# Substitutions in an antibody Fv modelled against a YlxR domain-containing protein

The target was a YlxR domain-containing protein from Bacillota.

Target sequence: MRNKKIPLRKCIITGERLPKGELLRIAYSKDGALTIDPTGKAPGRGFYIVKSVEACEKAKKKNAIFHQLKMPEQESFYDELIAYVKSLEESTNG

Starting Fv, numbered sequentially along each chain: VH: EVQLVQSGAEVKKPGASVKVSCKASGYTFNGYIFHWVRQAPGQGLEWIGGIIDGSLPPKYRRKFQGRVTMTADTSTSTVYMELSSLRSEDTAVYYCTRRPLRFFDLPRTYWGQGTLVTVSS VL: DVQVTQSPSSLSASVGDRVTITCRSSQSARLSKSYNALSWYLHKPGKAPQLLIYGASNRASGVPDRFSGSGSGTDFTLTISSLQPEDFATYYCLQDSLNSWTFGQGTKVEIK

The predicted pose of the binder on its target:
């Protein structure tokens, strides 16, 4: 029987708090480098997002991620993120 | 700096299996994709399958589905490709490659030296 | 399935010639307004493939500026502005869909 509280994390896009395992971690460094971190093991600071193509597309339109991080926008990161999350949905479907 | 070192050449009979290894120097599975590509004599480059950083099931080219298994061992920084039910048409040089996930980092793509697999009776 | 077709399949040229190779995909390689996931590779016998161009038009590190790429969507071009003896190789375009790759059939460039 599991009696321990599951760690929750806030999705930076939606504001929802969800179990950490349901979210995708993004690691970032002070020089502005971002890494998609599906294992959660990359060093440094991180934030979490839902694994939803729709949510990531909305975030791109509003620049939700870089606005929250107070960093210059990297449009290429949104494109890479959307492609990655799309591959996750295809694997689940497949 | 980064090297992908593949296992040595193999000679196999039809119907056998072969397992090729590809060891990356240093541990860097996170944020990378590994692909396997082959070239048969007189043929072009042919993609076999890919595995994203060990977090998703591998994806295989349809013609290899059912005969190929790709695995990763993150503790040894090694990826494997096993091809079963070998035929003479599977004679080829097999390459592993590691590409970064980020598109604008693609110049940091590395290739193994290639592994010759010969299938003959 | 994505199909990628190169033209021509082979060509003969002299040192100094301008060489143009085309690549057509059955499905758009455009991932976004700013990125087409189409790469060009050089392959010589006994060597691993070498990345020349990524994102349709970006030269990889160390690639001479005589190599250039252009195009978007389904139609792409690799140009070698002045062919050198070391450019004698087979060239491949590659549509990169992250966890799956589709190569063109290749273009063998032979020196006369």
């Amino acid at each position: 029987m599991r009696n321990k509280k599951i760690p929750l994390r806030k999705c930076i896009i939606t504001g929802e708090r969800l179990p950490k395992g349901e979210l995708l971690r993004i690691a970032y460094s002070k020089d502005g480098a971002l890494t998609i971190d599906p294992t959660g093991k990359a060093p440094g600071r991180g934030f979490y997002i839902v694994k939803s193509v729709e949510a990531c597309e909305k975030a791109k339109k509003k620049n939700a991620i870089f606005h929250q991080l107070k960093m210059p926008e990297q449009e290429s990161f949104y494109d890479e993120l959307i492609a990655y999350v799309k591959s996750l949905e295809e694997s689940t479907n497949g | 700096e980064v090297q992908l070192v593949q296992s040595g050449a193999e000679v196999k009979k039809p119907g056998a299996s072969v397992k090729v290894s590809c060891k990356a120097s240093g541990y860097t599975f996170n944020g990378y994709i590994f692909h396997w590509v082959r070239q048969a004599p007189g043929q072009g480059l042919e993609w076999i399958g890919g595995i994203i950083d060990g977090s998703l099931p591998p994806k295989y080219r349809r013609k290899f589905q059912g005969r190929v298994t790709m695995t990763a061992d993150t503790s040894t920084s090694t990826v494997y490709m096993e091809l079963s039910s070998l035929r003479s048409e599977d004679t080829a040089v097999y390459y592993c490659t590691r590409r970064p996930l980020r598109f604008f980092d693609l110049p940091r793509t590395y290739w193994g030296q290639g592994t010759l697999v010969t299938v003959s009776s | 399935d994505v199909q990628v077709t190169q033209s021509p399949s082979s060509l003969s040229a002299s040192v100094g010639d301008r060489v143009t190779i085309t690549c057509r995909s059955s499905q758009s390689a455009r991932l976004s307004k700013s990125y087409n996931a189409l790469s060009w590779y050089l392959h010589k016998p006994g060597k691993a493939p070498q990345l020349l161009i990524y994102g349709a038009s970006n030269r990889a590190s160390g690639v001479p500026d005589r190599f250039s790429g252009s195009g978007s969507g389904t139609d792409f071009t690799l140009t070698i502005s002045s062919l050198q003896p070391e450019d004698f190789a087979t060239y491949y375009c590659l549509q990169d869909s992250l966890n799956s790759w589709t190569f063109g059939q290749g273009t063998k460039v032979e020196i006369k």

All structures and binding outcomes described here were computational estimates, and none was measured.

## Trial 1: heavy-chain Arg102 to serine

Serine in place of heavy-chain Arg102, in CDR-H3, was predicted to be neutral, and the starting design remained the parent. Arginine had formed a salt bridge with target Glu80 and a hydrogen bond to the backbone of target Leu34. Serine hydrogen-bonded to Glu80 instead, which may have partly compensated.

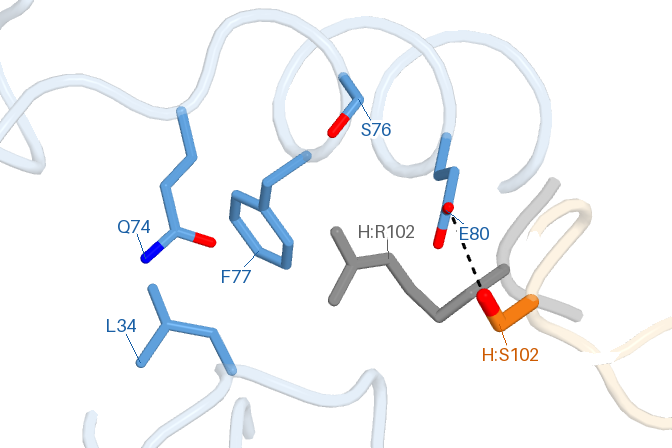
Serine (orange) in place of heavy-chain Arg102 (gray), with target residues including Leu34 and Glu80 (blue). Each close-up shows one of several predicted models, with close polar atoms joined by dashes; the text counts only contacts that most of the models share.

## Trial 2: heavy-chain Gly31 to asparagine

Asparagine in place of heavy-chain Gly31, in CDR-H1, was expected to enhance affinity and was carried forward. Glycine had only grazed target Ile36. Asparagine lay against target Asp37 and Pro38 and hydrogen-bonded to Asp37 and Thr39. This polar fit to the loop probably outweighed the bond that heavy-chain Asn30 lost to target Asp37.

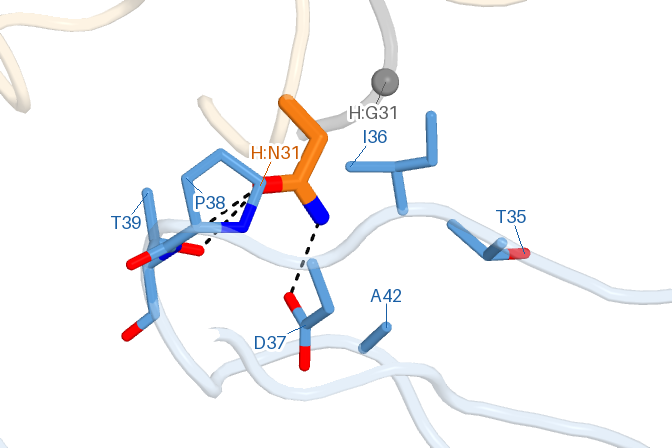
Asparagine in place of heavy-chain Gly31, with target Asp37, Pro38 and Thr39.

## Trial 3: heavy-chain Phe103 to serine and Phe104 to tyrosine, light-chain Leu98 to arginine

Serine in place of heavy-chain Phe103, tyrosine in place of heavy-chain Phe104 and arginine in place of light-chain Leu98 were together computed to be strongly unfavorable and were discarded. The original residues had covered target Ser76, Glu80, Ala83 and Tyr84, whereas the variant could not be placed reliably. Loss of nonpolar cover on this helix was a plausible cause, although no substitution was isolated.

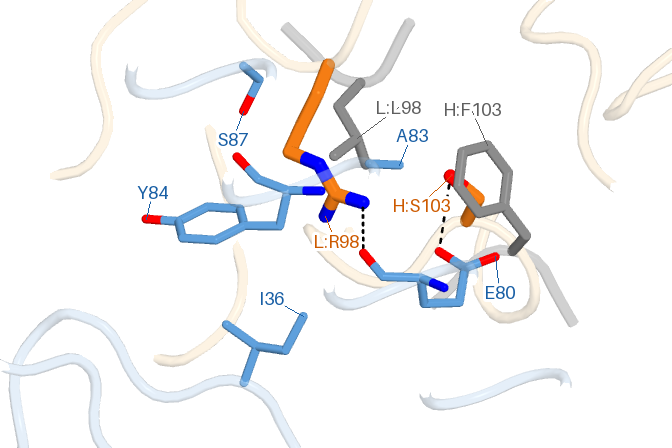
Arginine in place of light-chain Leu98 and serine in place of heavy-chain Phe103, with target Glu80, Ala83 and Tyr84.

## Trial 4: heavy-chain Leu56 to valine and Arg102 to threonine, light-chain Asn99 to isoleucine

Valine in place of heavy-chain Leu56, threonine in place of heavy-chain Arg102 and isoleucine in place of light-chain Asn99 left predicted affinity about the same and were not kept. Valine met target Pro38 and Thr39, where leucine had met Leu88. Threonine touched target Glu80 without a salt bridge, and isoleucine stayed peripheral. Gains and losses may have cancelled.

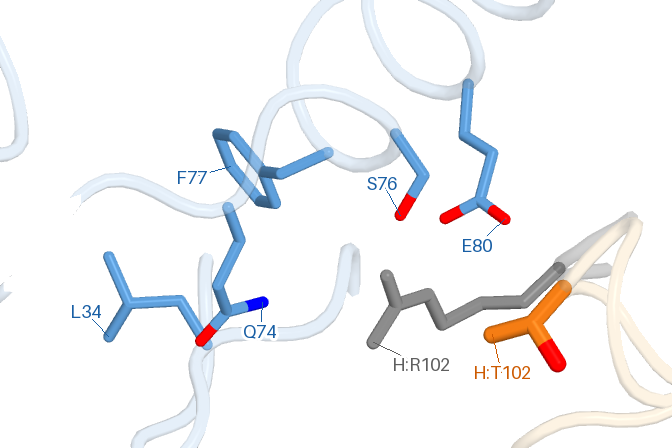
Threonine in place of heavy-chain Arg102, with target Leu34, Phe77 and Glu80.

## Trial 5: light-chain Tyr35 to phenylalanine

Phenylalanine in place of light-chain Tyr35, in CDR-L1, was expected neither to help nor to hurt, so the parent stood. Neither ring contacted the target consistently, suggesting that the hydroxyl was dispensable in this pose.

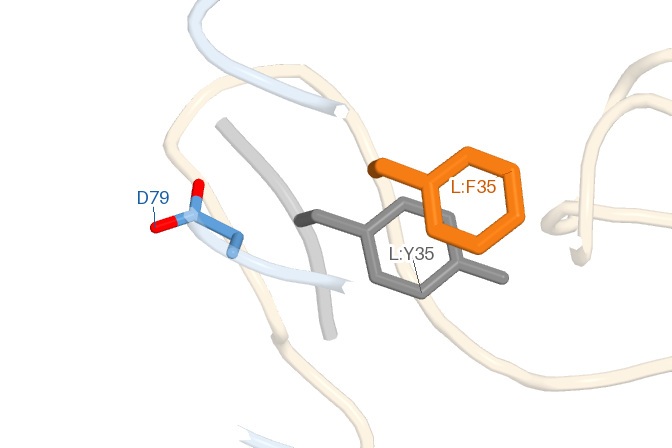
Phenylalanine in place of light-chain Tyr35, with target Asp79.

## Trial 6: light-chain Ser97 to arginine

With arginine in place of light-chain Ser97, in CDR-L3, the Fv was much more likely to bind, by the model, and became the parent. Serine had brushed target Ser87, and arginine only skimmed Lys86, Ser87 and Glu89. The pose shifted, however, bringing heavy-chain Arg102 against target Ile36 and heavy-chain Phe103 against target Tyr84 and Ser87. The benefit may therefore have been largely indirect.

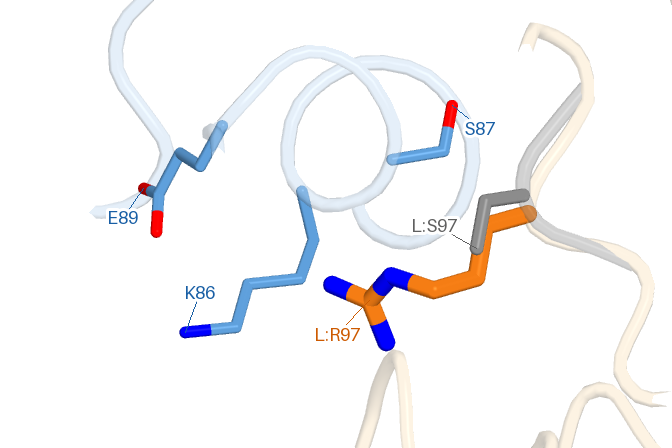
Arginine in place of light-chain Ser97, with target Lys86, Ser87 and Glu89 and the old binder superimposed on the new pose.

## Trial 7: heavy-chain Ser55 to glycine and Phe103 to proline, light-chain Lys33 to threonine

Glycine in place of heavy-chain Ser55, proline in place of heavy-chain Phe103 and threonine in place of light-chain Lys33 were jointly predicted to be highly deleterious and were dropped. No credible binding geometry emerged. The serine and lysine had made little or no contact, but phenylalanine had rested on target Ala83, Tyr84 and Ser87, its backbone hydrogen-bonding to Glu80. Proline lacks both an aromatic ring and a backbone NH, though its share of the loss was unresolved.

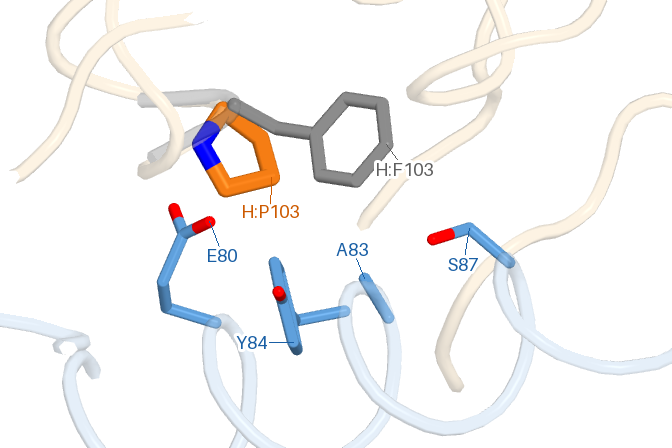
Proline in place of heavy-chain Phe103, superimposed on the earlier pose, with target Glu80, Ala83, Tyr84 and Ser87.

## Trial 8: heavy-chain Asn31 to alanine and Leu56 to isoleucine, light-chain Leu98 to glutamine

Alanine in place of heavy-chain Asn31, isoleucine in place of heavy-chain Leu56 and glutamine in place of light-chain Leu98 were computed to be favorable, and all were carried forward. In the shifted pose, asparagine had only leaned on target Thr35, so alanine probably sacrificed little. Isoleucine preserved contact with target Pro38 and Thr39. Glutamine stayed against target Tyr84 and added a hydrogen bond to Ser87, while heavy-chain Leu101 also reached Tyr84. These additions may explain the gain, which could be credited only to the set.

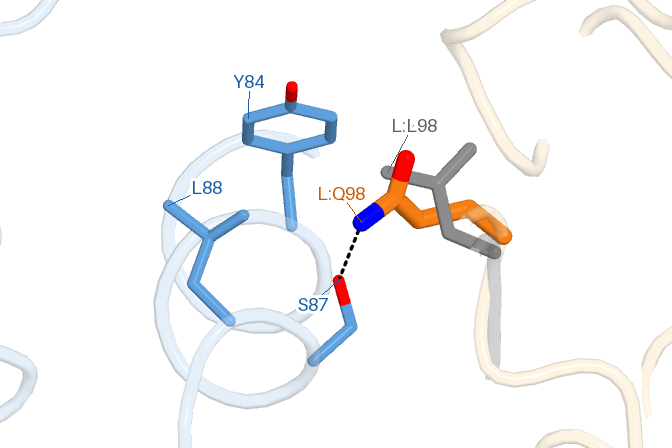
Glutamine in place of light-chain Leu98, with target Tyr84, Ser87 and Leu88.

## Trial 9: heavy-chain Ala31 to valine, light-chain Leu31 to asparagine and Tyr35 to aspartate

Valine in place of heavy-chain Ala31, asparagine in place of light-chain Leu31 and aspartate in place of light-chain Tyr35 were expected to reduce affinity sharply and were rejected. Leucine had contacted target Ala83, Lys86 and Ser87, and tyrosine had also reached Ala83. Neither polar replacement held a contact, and the Fv adopted a different pose, with valine against target Glu80. Losing nonpolar surface over the helix may have contributed.

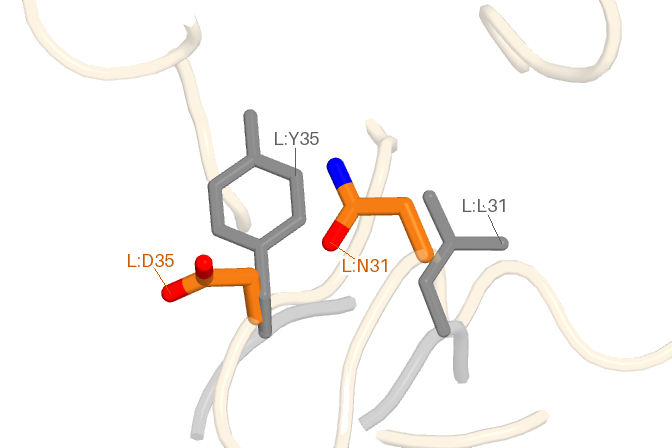
Asparagine and aspartate in place of light-chain Leu31 and Tyr35, with the old binder superimposed on the new pose and no target residue near enough to draw.

## Trial 10: light-chain Asn99 to leucine

Leucine in place of light-chain Asn99 was expected to hurt considerably and was not retained. Asparagine had lightly touched target Ser87 and Leu88, whereas leucine pressed against Tyr84 and Ser87. The pose shifted, separating heavy-chain Phe103 from target Tyr84 and heavy-chain Arg102 from target Leu34 and Ile36. The new packing apparently came at the expense of CDR-H3.

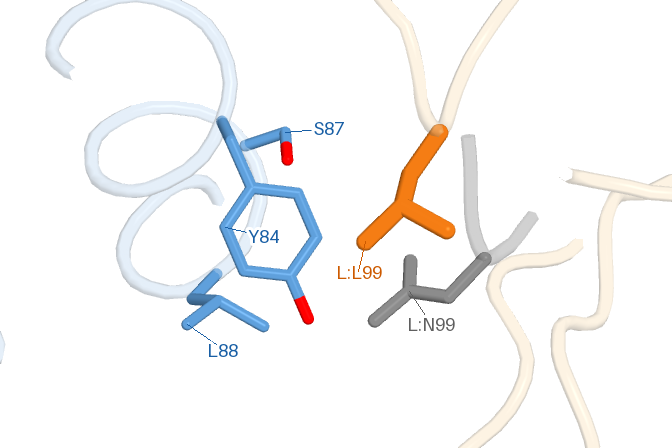
Leucine in place of light-chain Asn99, with target Tyr84, Ser87 and Leu88.

## Trial 11: heavy-chain Ser55 to glycine

Glycine in place of heavy-chain Ser55, now alone, was computed to be very unfavorable, and the parent was kept. Serine's faint contacts with target Thr39 and Lys41 did not explain why the variant lacked a dependable pose. Glycine may have made CDR-H2 too flexible. The loss in trial 7 thus need not have come from proline.

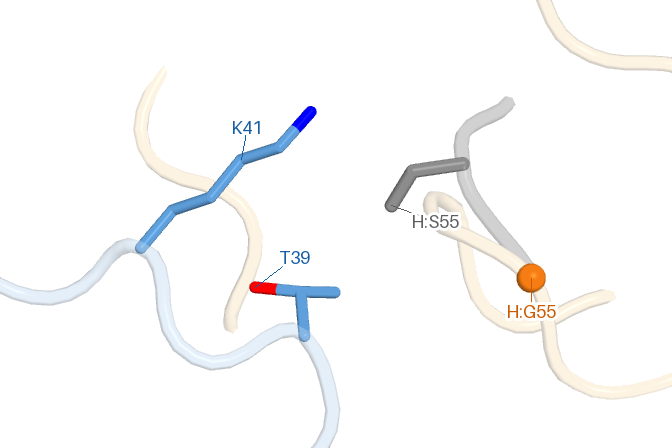
Glycine in place of heavy-chain Ser55, with target Thr39 and Lys41.

## Trial 12: heavy-chain Phe104 to arginine

Arginine in place of heavy-chain Phe104 was predicted to be strongly deleterious and was discarded. Phenylalanine had lain across target Ser76, Asp79 and Glu80, with a backbone hydrogen bond to Glu80. Arginine scarcely reached Glu80, and in the shifted pose heavy-chain Leu101 left target Tyr84. Despite its acidity, this patch seemed better suited to a flat ring than to a flexible, positive side chain.

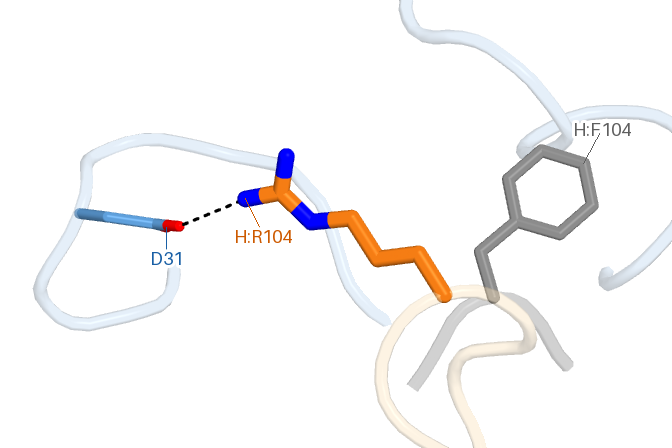
Arginine in place of heavy-chain Phe104, with target Asp31 and the old binder superimposed on the new pose.

## Trial 13: light-chain Gln27 to serine

Serine in place of light-chain Gln27, in CDR-L1, was expected to reduce affinity and was dropped. Glutamine had touched and hydrogen-bonded to target Ser91, which serine was probably too short to reach. The salt bridge between heavy-chain Arg102 and target Glu80 also disappeared.

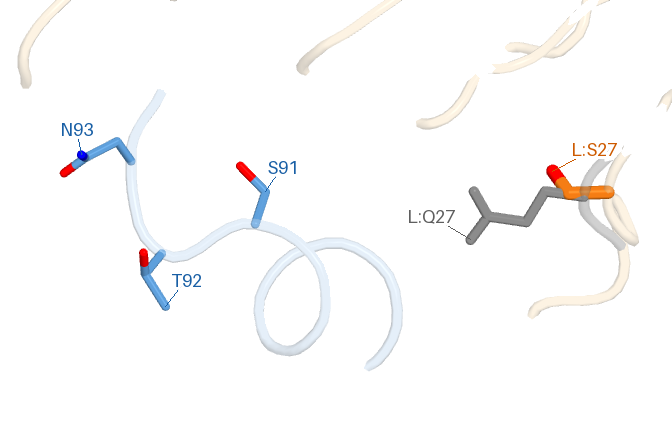
Serine in place of light-chain Gln27, with target Ser91, Thr92 and Asn93.

## Trial 14: light-chain Tyr35 to asparagine

Asparagine in place of light-chain Tyr35 made the Fv far less likely to bind, by the model, and was rejected. Tyrosine had sat against target Ala83, and the variant had no well-defined placement. Since phenylalanine had been tolerated, albeit in an earlier pose, the aromatic ring was probably what mattered.

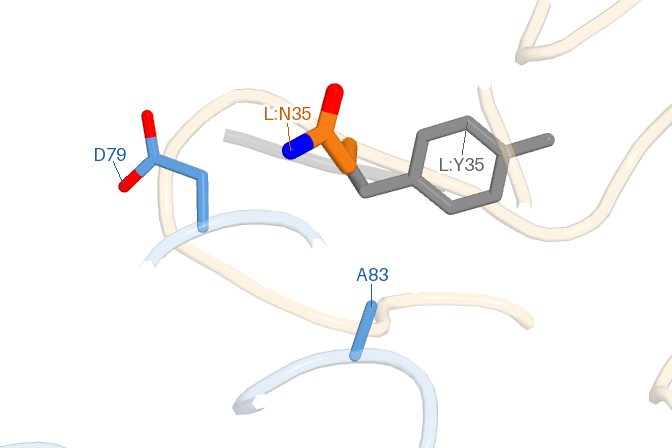
Asparagine in place of light-chain Tyr35, superimposed on the earlier pose, with target Asp79 and Ala83.

## Trial 15: heavy-chain Asp53 to serine

Serine in place of heavy-chain Asp53, in CDR-H2, was computed to be highly unfavorable and was not kept. Aspartate had contacted target Thr39 and formed a salt bridge with Lys41. With uncharged serine the complex could not be modelled confidently, suggesting that the charge pair anchored this loop.

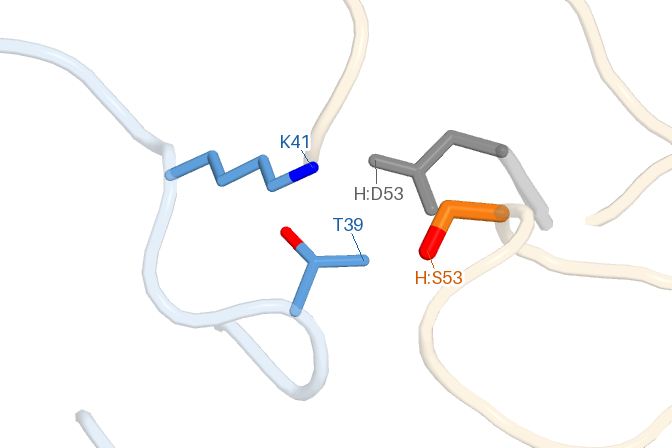
Serine in place of heavy-chain Asp53, with target Thr39 and Lys41.

## Trial 16: light-chain Gln98 to threonine

Threonine in place of light-chain Gln98 was predicted to be neutral, and glutamine stayed. Both residues lay against target Tyr84 and hydrogen-bonded to Ser87, so that dual role appeared more important than side-chain length.

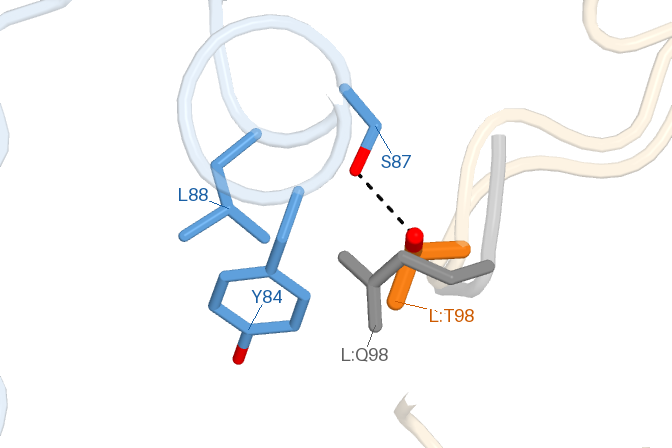
Threonine in place of light-chain Gln98, with target Tyr84, Ser87 and Leu88.

## Trial 17: light-chain Gln27 to arginine

Arginine in place of light-chain Gln27 was expected to leave affinity essentially unchanged and was not adopted. It exchanged the contacts with target Ser91 for a hydrogen bond to the backbone of Glu89, consistent with a preference for a long polar side chain.

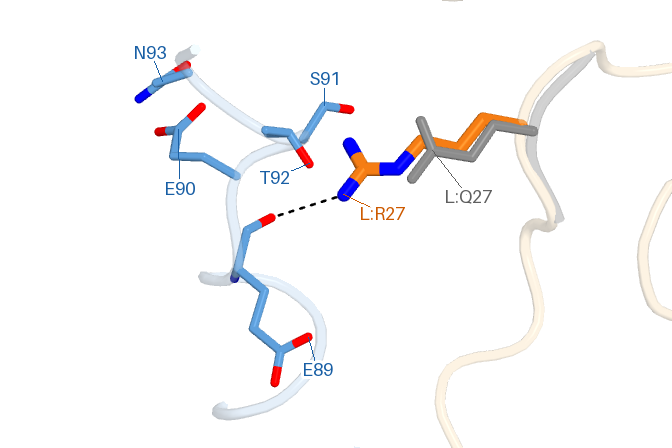
Arginine in place of light-chain Gln27, with target Glu89, Glu90 and Ser91.

## The final design and the target's preferences

The best design was that of trial 8, predicted to be far more favorable than the start. It carried alanine and isoleucine in place of heavy-chain Gly31 and Leu56, and arginine and glutamine in place of light-chain Ser97 and Leu98.

Final Fv: VH: EVQLVQSGAEVKKPGASVKVSCKASGYTFNAYIFHWVRQAPGQGLEWIGGIIDGSIPPKYRRKFQGRVTMTADTSTSTVYMELSSLRSEDTAVYYCTRRPLRFFDLPRTYWGQGTLVTVSS VL: DVQVTQSPSSLSASVGDRVTITCRSSQSARLSKSYNALSWYLHKPGKAPQLLIYGASNRASGVPDRFSGSGSGTDFTLTISSLQPEDFATYYCLQDRQNSWTFGQGTKVEIK

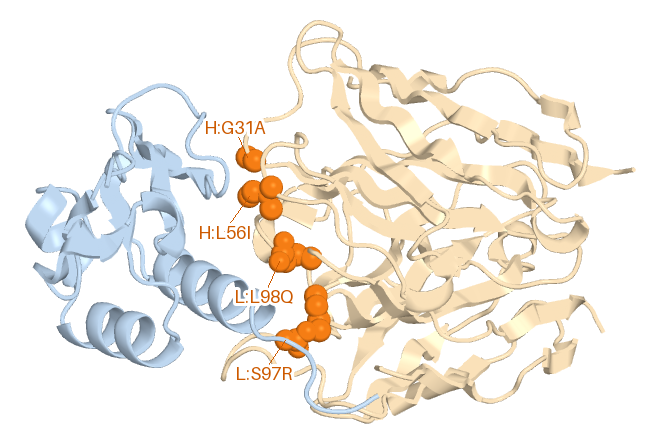
The final complex, with the target pale blue, the binder pale orange and side chains differing from the start as orange spheres.

Along the target helix from Ser76 to Ser87, the predictions favored nonpolar and aromatic cover, supplied by heavy-chain Leu101, Phe103 and Phe104 and light-chain Leu31 and Tyr35. Of these, only Phe104 and Tyr35 were tested singly. Light-chain position 98 suited glutamine or threonine, each able to meet target Tyr84 while bonding to Ser87.

At the target's loops, the predictions favored polar partners: acidic heavy-chain Asp53 opposite target Lys41, a long hydrogen-bond donor at light-chain position 27, and light-chain Arg97, which bonded to the backbone of target Glu89 in the final model. Heavy-chain Arg102 linked target Leu34 and Glu80, although smaller polar residues were tolerated there in the earlier pose.

The predictions argued against glycine at heavy-chain position 55, arginine at heavy-chain position 104, small polar residues at light-chain position 35, and leucine at light-chain position 99, where added local packing coincided with lost CDR-H3 contacts.